# Side-chain swaps in a nanobody against a Paenibacillus mRNA interferase

The target is an mRNA interferase from Paenibacillus: MLTAQDTQYRRYDIWFAELSNSSNGSVQKGRRPVLIIQNDIGNRYSPTVQVASVTTAKKKGMPTHVNLDATECGLRTDSIAMMEQVSTISKDQLMWRIGSVPEEYVPMLDRAGMIQFGYVNAW

The starting binder is a nanobody, numbered sequentially rather than by an antibody scheme: EVQLVESGGGLVQPGGSLTLSCAASGFTLSAYYLAWYRQAPGKKRELVAFINEDGSTRYMDSVKGRFTISRDNAKNSVYLQMNSLRAEDTAVYYCAAYDETGEDESWGQGTLVTVSS

A model of the two together, with the target as the first chain:
């Protein structure tokens, strides 16, 4: 199909991103997957998007980490969404969508985000 | 050992064309995202073109319609066809390969393109 497709950015979609333009020295740099964590009103209307870093590195578990099964999420390799590694980037830095999370992951991601920002006690 | 080797750079007049090639050794490019970057004197390295494993492409705005990235998995190579060259395209061009995870990244040493009348 040849169309001007709606390139809508959706919450909890996984995108390959160019992070070398980030000004935050504490976030991961280079080209890597990110998870969109911004609400969909912001995703529709803002020139920027808030994302969490995604890694394949093995980590000692934190309550802000959510395991992403490769097959279920459309990824090549089992990964971890690190909801504590949040950054704001330009939509121009999002290259293409590589996957998305099934609805079963939403409660876990929601809880990890709430823990990160202090809305929920992790105990 | 993993290597990417660029070739095809040189001196060309404005409006001319060049084809850059990049061949991989030590690994197979078929599952990788491939890119060309460039760095002009005194400037930061910038993305020129990207091609993913299924052939979908992205280009920086200033090169759209003039440059074409392509891949040939059988020859383990990526190419950049540059047409209608301008003085602003003068730069060292770098070939890069990334896996989807961002953990496996390789770069070539670069090939110089000079566009001068």
């Amino acid at each position: 199909m040849l169309t001007a497709q709606d390139t809508q950015y959706r919450r909890y979609d996984i995108w390959f991103a160019e992070l070398s333009n980030s000004s935050n020295g504490s976030v991961q740099k280079g080209r890597r997957p990110v998870l969109i964590i911004q609400n969909d009103i912001g995703n529709r209307y803002s020139p920027t998007v808030q994302v969490a870093s995604v890694t394949t590195a093995k980590k000692k578990g934190m309550p802000t980490h959510v395991n992403l099964d490769a097959t279920e999420c459309g990824l090549r390799t089992d990964s971890i969404a690190m909801m504590e590694q949040v950054s704001t980037i330009s939509k121009d830095q999002l290259m293409w969508r590589i996957g998305s999370v099934p609805e079963e992951y939403v409660p876990m991601l929601d809880r990890a985000g709430m823990i990160q920002f202090g809305y929920v006690n992790a105990w | 050992e993993v290597q990417l080797v660029e070739s095809g750079g040189g001196l060309v007049q404005p409006g001319g064309s060049l084809t850059l090639s990049c061949a991989a050794s030590g690994f197979t490019l078929s599952a990788y995202y491939l890119a060309w970057y460039r760095q002009a004197p005194g400037k930061k390295r910038e993305l020129v073109a990207f091609i993913n494993e299924d052939g979908s492409t992205r280009y920086m705005d200033s090169v759209k319609g003039r440059f074409t990235i392509s891949r040939d998995n059988a020859k383990n190579s990526v190419y950049l066809q540059m047409n209608s060259l301008r003085a602003e395209d003068t730069a060292v061009y770098y070939c890069a390969a990334y896996d989807e995870t961002g953990e496996d990244e390789s770069w070539g040493q670069g090939t110089l393109v000079t566009v001068s009348s």

All structures here are modelled, so every effect on binding is a prediction and not a measurement.

1. When it comes to alanine in place of the binder's Thr101 and glutamine in place of its Gly102, predicted binding gets far worse than for the reference, the best design so far (here the starting nanobody). In the reference, these CDR3 residues sit against the target, Thr101 on its Thr56 and Gly102 grazing its Phe16, Arg31 and Arg32. The mutant has no reliable docking position, and neither swap can be blamed alone.

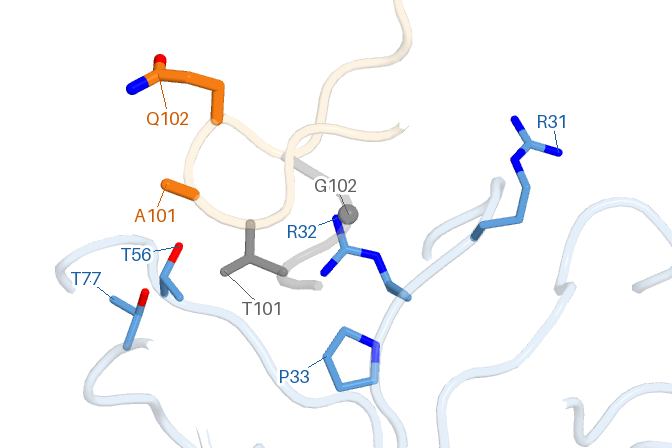
Alanine in place of Thr101 and glutamine in place of Gly102, overlaid on the reference pose, with old side chains gray, new ones orange, and target residues including Arg31, Arg32 and Thr56 blue. Dashes in these pictures mark polar contacts in a single prediction; the text follows the consensus of the predictions, so the two can differ.

2. Where tryptophan is put in place of Glu100 in CDR3, predicted affinity falls steeply. The glutamate hydrogen-bonds to the backbone of target Arg76 and lies against that residue and target Ile98. The mutant cannot be placed with confidence, plausibly because a bulky, neutral indole cannot accept the hydrogen bond or complement the arginine's charge.

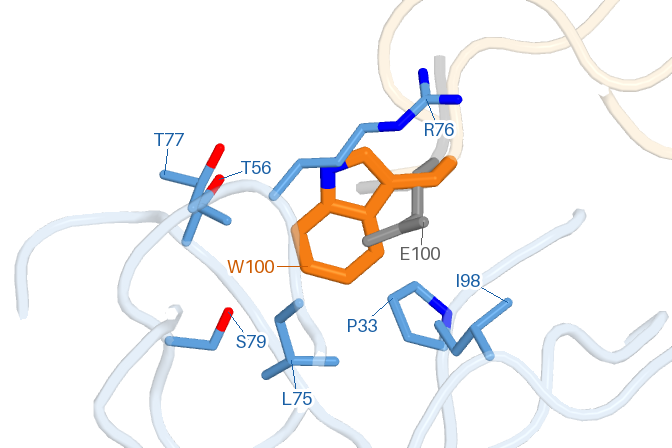
Tryptophan in place of Glu100, with target Leu75, Arg76 and Ile98.

3. Tyrosine in place of Arg58 in CDR2 pushes predicted binding sharply downward. The arginine makes a hydrogen bond to the backbone of target Leu94, whereas the mutant finds no convincing fit. A rigid ring may be unable to reach a backbone carbonyl as the long, flexible arginine does.

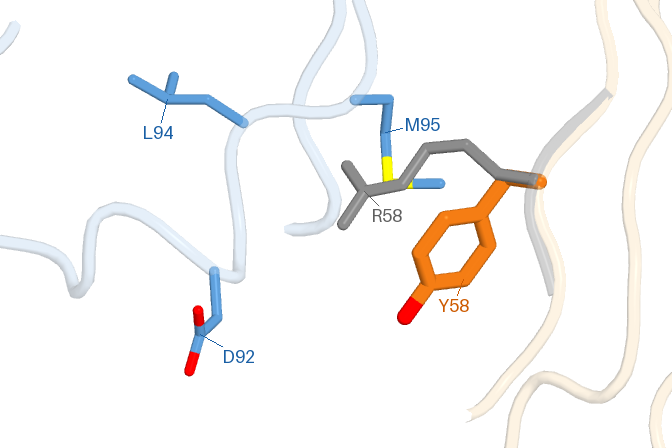
Tyrosine in place of Arg58, overlaid on the reference pose beside target Asp92, Leu94 and Met95.

4. By the model's reckoning, the mutant with tryptophan in place of Gly102 is a far weaker binder than the reference. Even without a side chain, this CDR3 glycine brushes target Phe16, Arg31 and Arg32. The mutant's placement is uncertain, but the largest amino acid probably has too little room here.

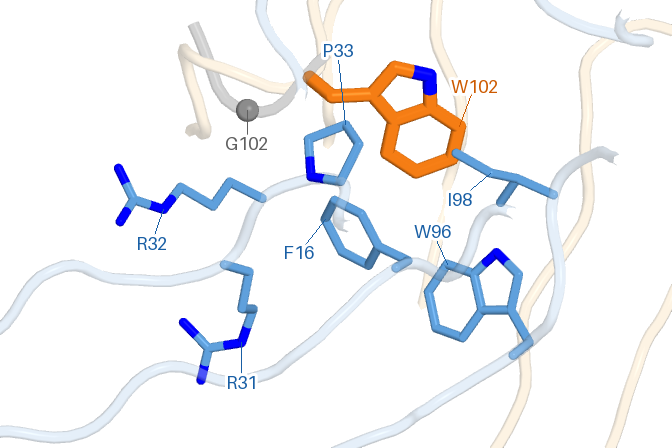
Tryptophan in place of Gly102, with target Phe16, Arg31, Arg32 and Pro33.

5. With leucine in place of Phe50 and serine in place of Gly102, predicted binding gets much worse. Phe50, in CDR2, rests on target Met95 and Trp96, a nonpolar surface suited to a broad ring. Leucine may cover it less well, or serine may disturb CDR3. The mutant yields no dependable complex, and the two effects cannot be separated.

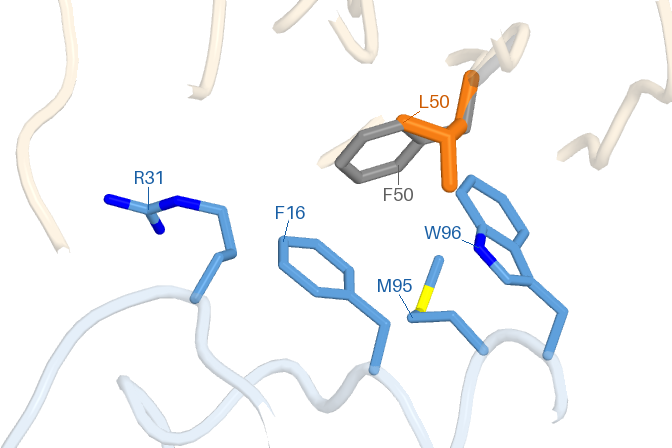
Leucine in place of Phe50, overlaid on the reference pose beside target Phe16, Met95 and Trp96.

6. Where CDR3 carries tryptophan in place of Tyr98 and tyrosine in place of Glu100, computed affinity drops a long way. Tyr98 lies against target Phe16 and Arg31, while Glu100 bonds to the backbone of target Arg76. The new contacts cannot be read reliably. The loss echoes the earlier aromatic swap at position 100, although the larger ring at 98 may contribute.

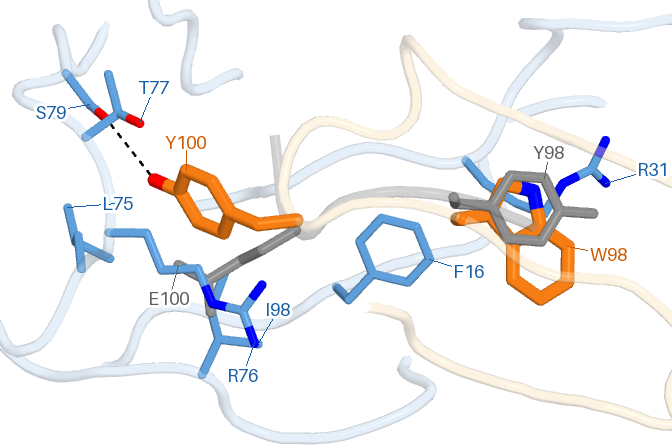
Tryptophan in place of Tyr98 and tyrosine in place of Glu100, with target Phe16, Arg31 and Arg76.

7. Leucine in place of Tyr98, together with arginine in place of Glu105, drives predicted binding far downward. These CDR3 swaps remove both the ring beside target Phe16 and the acid that forms a salt bridge with target Arg31. No trustworthy pose emerges. Repulsion between the arginines is a reasonable suspicion, but lost packing could matter as much.

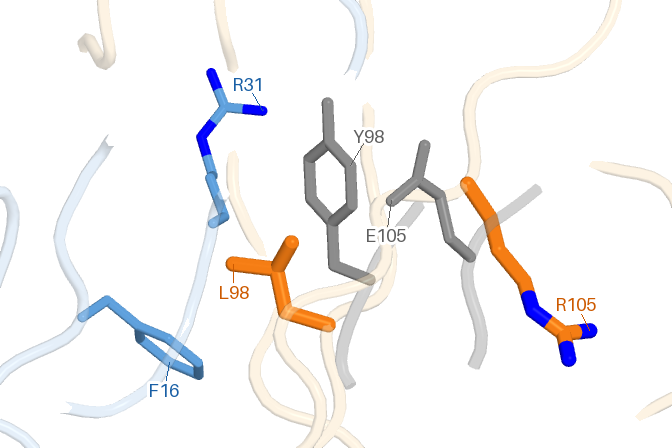
Leucine in place of Tyr98 and arginine in place of Glu105, with target Phe16 and Arg31.

8. As modelled, the mutant with aspartate in place of Glu103 is about as good a binder as the reference. This CDR3 glutamate forms a salt bridge with target Arg32, while the shorter aspartate only skims target Arg32 and Thr56. A nearby negative charge may be enough, or the bridge may contribute little. The swap is not kept.

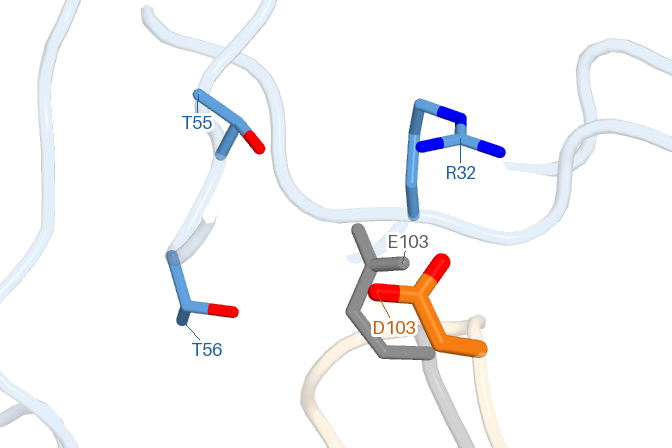
Aspartate in place of Glu103, with target Arg32, Thr55 and Thr56.

9. As for leucine in place of Thr101, predicted binding gets far worse. The threonine fits against target Thr56, and without it the binder settles into no clear position. Leucine is longer and has no hydroxyl, so crowding and lost polarity are both possible causes.

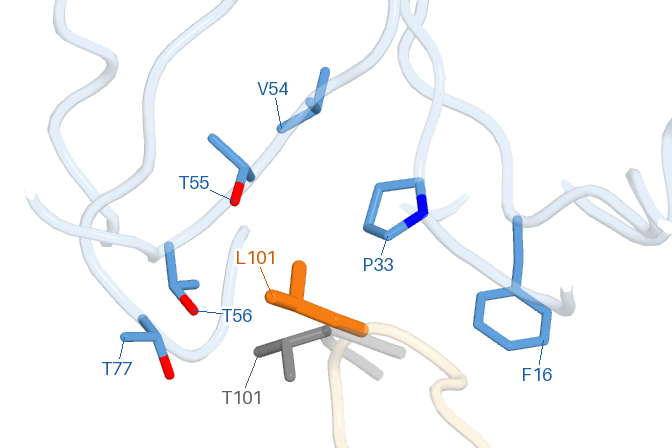
Leucine in place of Thr101, overlaid on the reference pose beside target Pro33, Thr56 and Thr77.

10. Where asparagine stands in place of Thr101, expected affinity falls heavily. What becomes of the contact with target Thr56 is unknown, since the mutant cannot be docked reliably. Asparagine is polar yet fares like leucine, which suggests that side-chain length or shape limits this position.

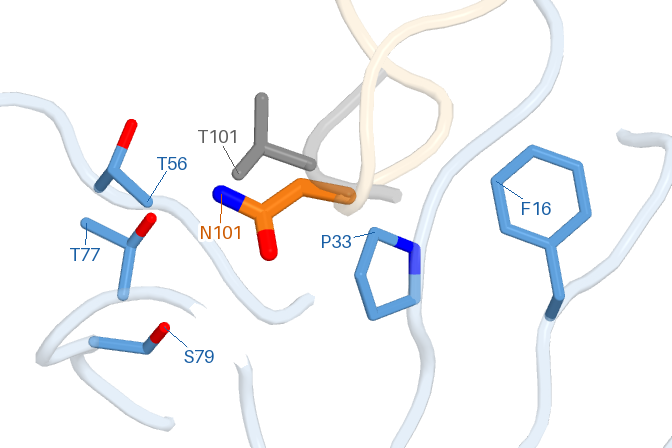
Asparagine in place of Thr101, overlaid on the reference pose beside target Pro33, Thr56 and Thr77.

11. Arginine in place of Tyr33, with leucine in place of Glu103, sends predicted binding steeply downward. Tyr33, in CDR1, presses against target Phe16 and Trp96 and hydrogen-bonds to the latter, while Glu103 pairs with target Arg32. The mutant gives up a ring and an acid at once, and its uncertain structure does not show which matters more.

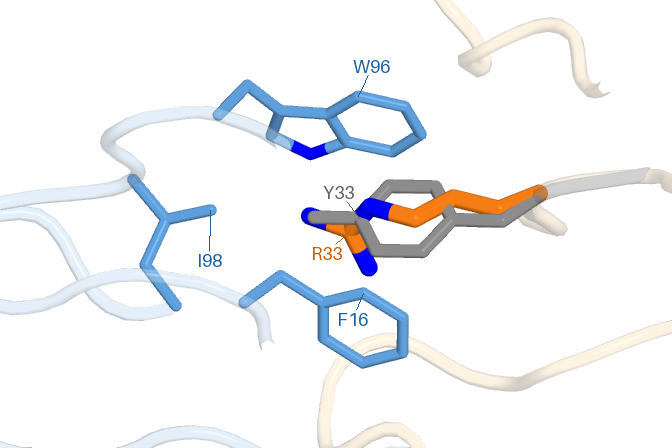
Arginine in place of Tyr33, overlaid on the reference pose beside target Phe16, Trp96 and Ile98.

12. By the model's estimate, the mutant with glycine in place of Ser56 and serine in place of Thr101 is a stronger binder than the reference. In CDR2, Ser56 has no lasting contact, whereas Gly56 just reaches target Trp96. Ser101 trades the threonine's packing against target Thr56 for light contact with target Arg32, Pro33 and Thr56, and binder Tyr33 stops resting on target Trp96. These contacts do not explain the gain, and neither swap can be credited alone. Both are carried forward in the new reference.

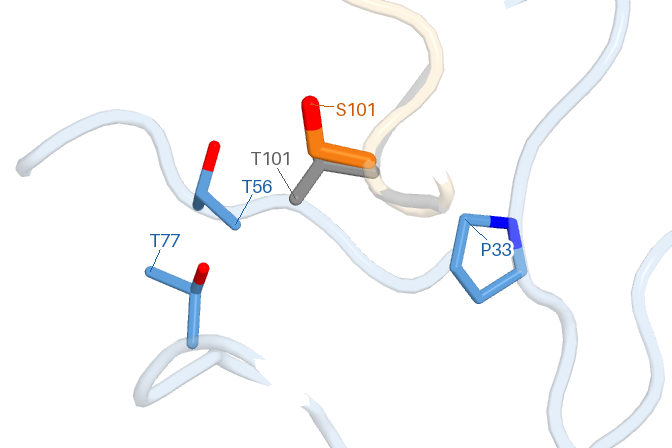
Serine in place of Thr101, with target Pro33, Thr56 and Thr77.

13. When it comes to aspartate in place of Glu103 in this new reference, predicted binding stays about where it was. This time the aspartate retains the salt bridge with target Arg32. Either acid thus appears acceptable in both backgrounds, and the reference keeps its glutamate.

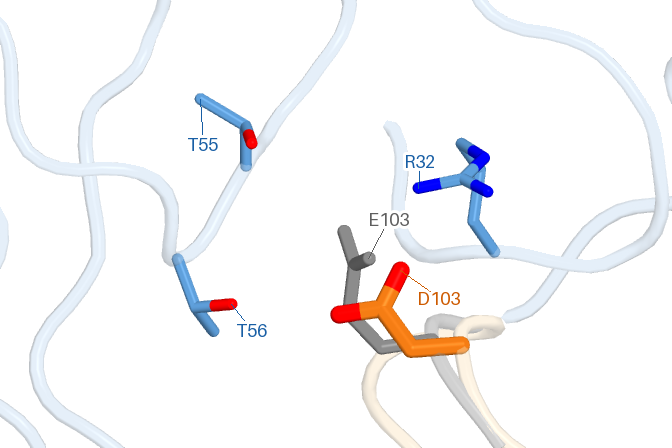
Aspartate in place of Glu103, beside target Arg32, Thr55 and Thr56.

14. Where CDR2 has glycine in place of Asn52 and histidine in place of Arg58, predicted affinity drops sharply. Asn52 leans on target Trp96, but glycine holds no stable contact. Arg58, which in this reference bonds to the backbone of target Asp92 and lies along target Met95, becomes a histidine that merely grazes Met95. Both shorter residues seem to lack the necessary reach, though their shares of the loss are unknown.

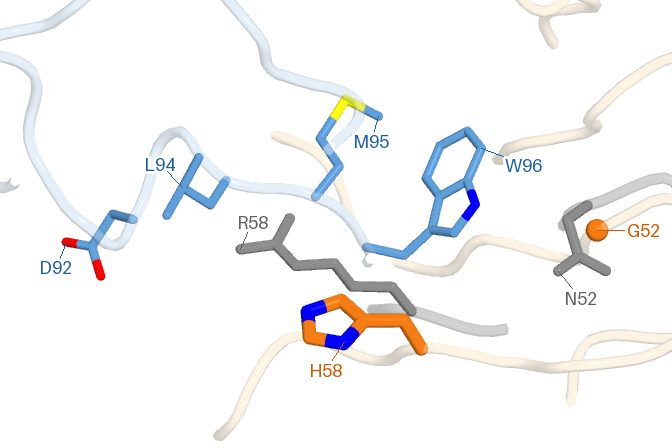
Glycine in place of Asn52 and histidine in place of Arg58, with target Asp92, Met95 and Trp96.

15. On its own, arginine in place of Tyr33 pushes predicted binding far downward. The tyrosine sits against target Phe16, while the arginine meets target Trp96 and the whole binder shifts. Binder Arg58 gains a hydrogen bond to target Tyr9, and binder Lys64 a salt bridge with target Asp92, but binder Asp61 also approaches that like-charged aspartate. The binder's Phe50, Asn52 and Arg58 lose their packing against target Phe16, Trp96 and Met95, respectively. The new polar links apparently do not repay these losses.

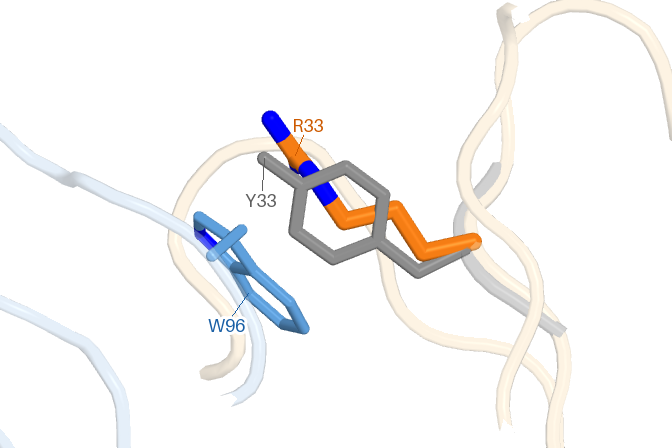
Arginine in place of Tyr33 near target Trp96, with the reference binder overlaid on the mutant's pose.

16. By the model's reckoning, the mutant with alanine in place of Gly102 is a much weaker binder than the reference. The glycine only brushes target Arg31 and Arg32, whereas alanine packs against target Phe16 and Arg31, so the contacts alone do not explain the loss. Every mutant that replaces this glycine fares badly, suggesting that the loop needs its small size or the backbone angles it permits.

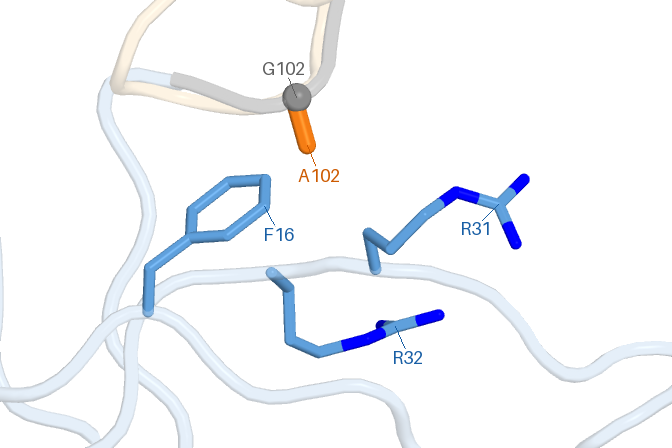
Alanine in place of Gly102, with target Phe16, Arg31 and Arg32.

17. With phenylalanine in place of Tyr98, predicted binding gets better. The ring still lies against target Phe16 and Arg31, and the binder's framework residue Trp107 now rests on that arginine too. Only a hydroxyl is removed, which may lower the cost of burying the ring or let its neighbours settle closer. This mutant becomes the reference.

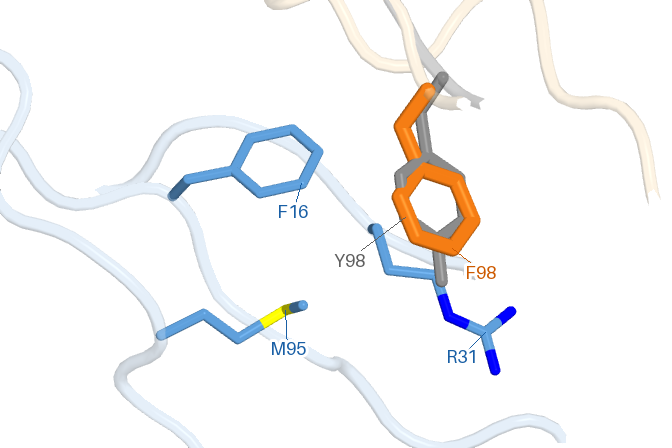
Phenylalanine in place of Tyr98, with target Phe16, Arg31 and Met95.

18. Where leucine is put in place of Tyr33 and tyrosine in place of Thr57, computed affinity falls greatly. Leu33 keeps the contact with target Phe16 and adds target Trp96. In CDR2, Thr57 skims that tryptophan, but Tyr57 finds no consistent partner. The binder's Tyr37, Phe50 and Glu100 also lose packing against target Glu18, Phe16 and Leu75, respectively, so the pair seems to loosen the wider interface.

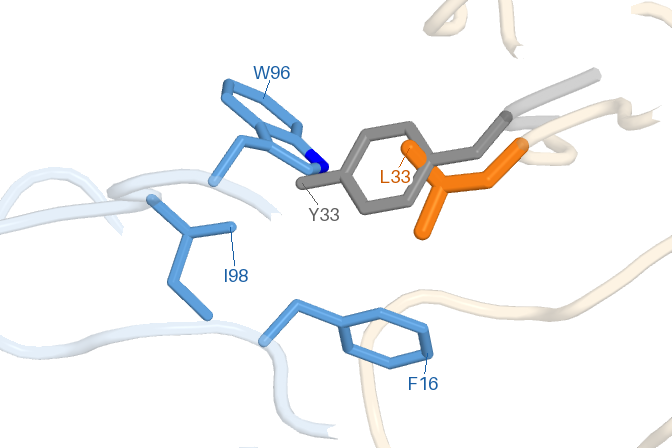
Leucine in place of Tyr33, with target Phe16, Trp96 and Ile98.

19. Leucine in place of Tyr33, with no other swap, pushes predicted binding sharply downward. Like the tyrosine, it lies against target Phe16, but binder Trp107 no longer packs against target Arg31. This swap could therefore account for the previous loss by itself. Since arginine also does poorly here, a flat aromatic ring probably seats the binder in a way that mere contact does not.

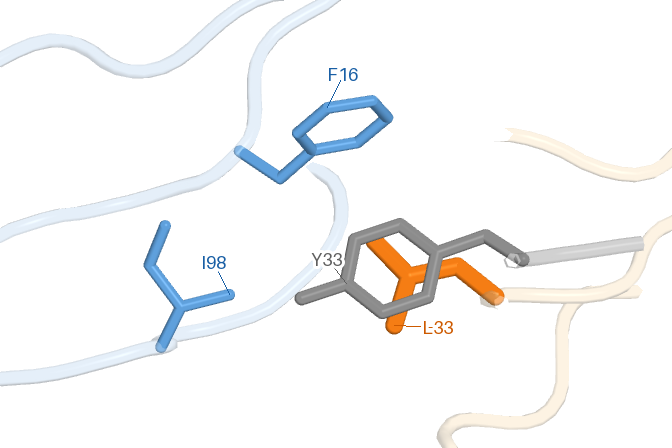
Leucine in place of Tyr33, with target Phe16 and Ile98.

The best design overall is mutant 17, with glycine in place of Ser56, phenylalanine in place of Tyr98 and serine in place of Thr101. It is predicted to bind far better than the starting nanobody, and its interface is modelled with moderate confidence.

Its sequence is: EVQLVESGGGLVQPGGSLTLSCAASGFTLSAYYLAWYRQAPGKKRELVAFINEDGGTRYMDSVKGRFTISRDNAKNSVYLQMNSLRAEDTAVYYCAAFDESGEDESWGQGTLVTVSS

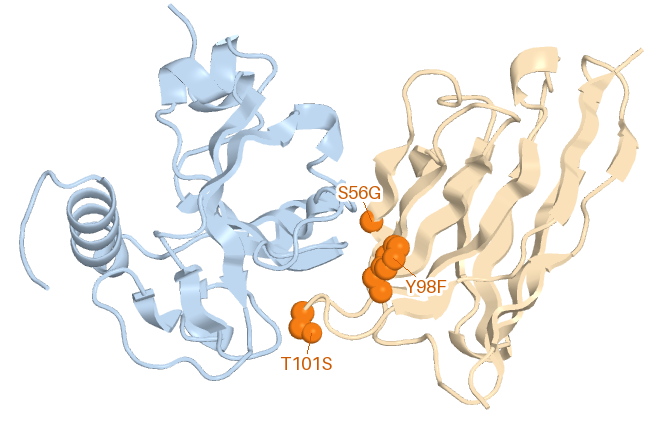
The whole final complex, with the target pale blue, the binder pale orange and the side chains that differ from the start as orange spheres.

Against this target, the predictions favor an aromatic core with polar contacts around it. Binder Tyr33, Phe50 and Phe98 gather on target Phe16, with phenylalanine preferred to tyrosine at 98. Binder Leu47, Phe50 and Asn52 cover target Met95 and Trp96, and a long arginine at 58 reaches the nearby target backbone. Acids in CDR3 meet the target's arginines: Glu100 at Arg76, where it bonds to the backbone, either glutamate or aspartate at 103 for Arg32, and Glu105 for Arg31. The case for Phe50, Asn52 and Glu105 rests on contacts and paired swaps, and that for Leu47 on contacts alone.

The predictions also favor small residues in the middle of CDR3, with glycine at 102 and threonine or serine at 101, the serine's advantage being seen only alongside glycine at 56. They argue against any side chain at 102, longer ones at 101, aromatic rings at 58 or 100, and leucine or arginine at 33, even where the replacement makes contacts of its own.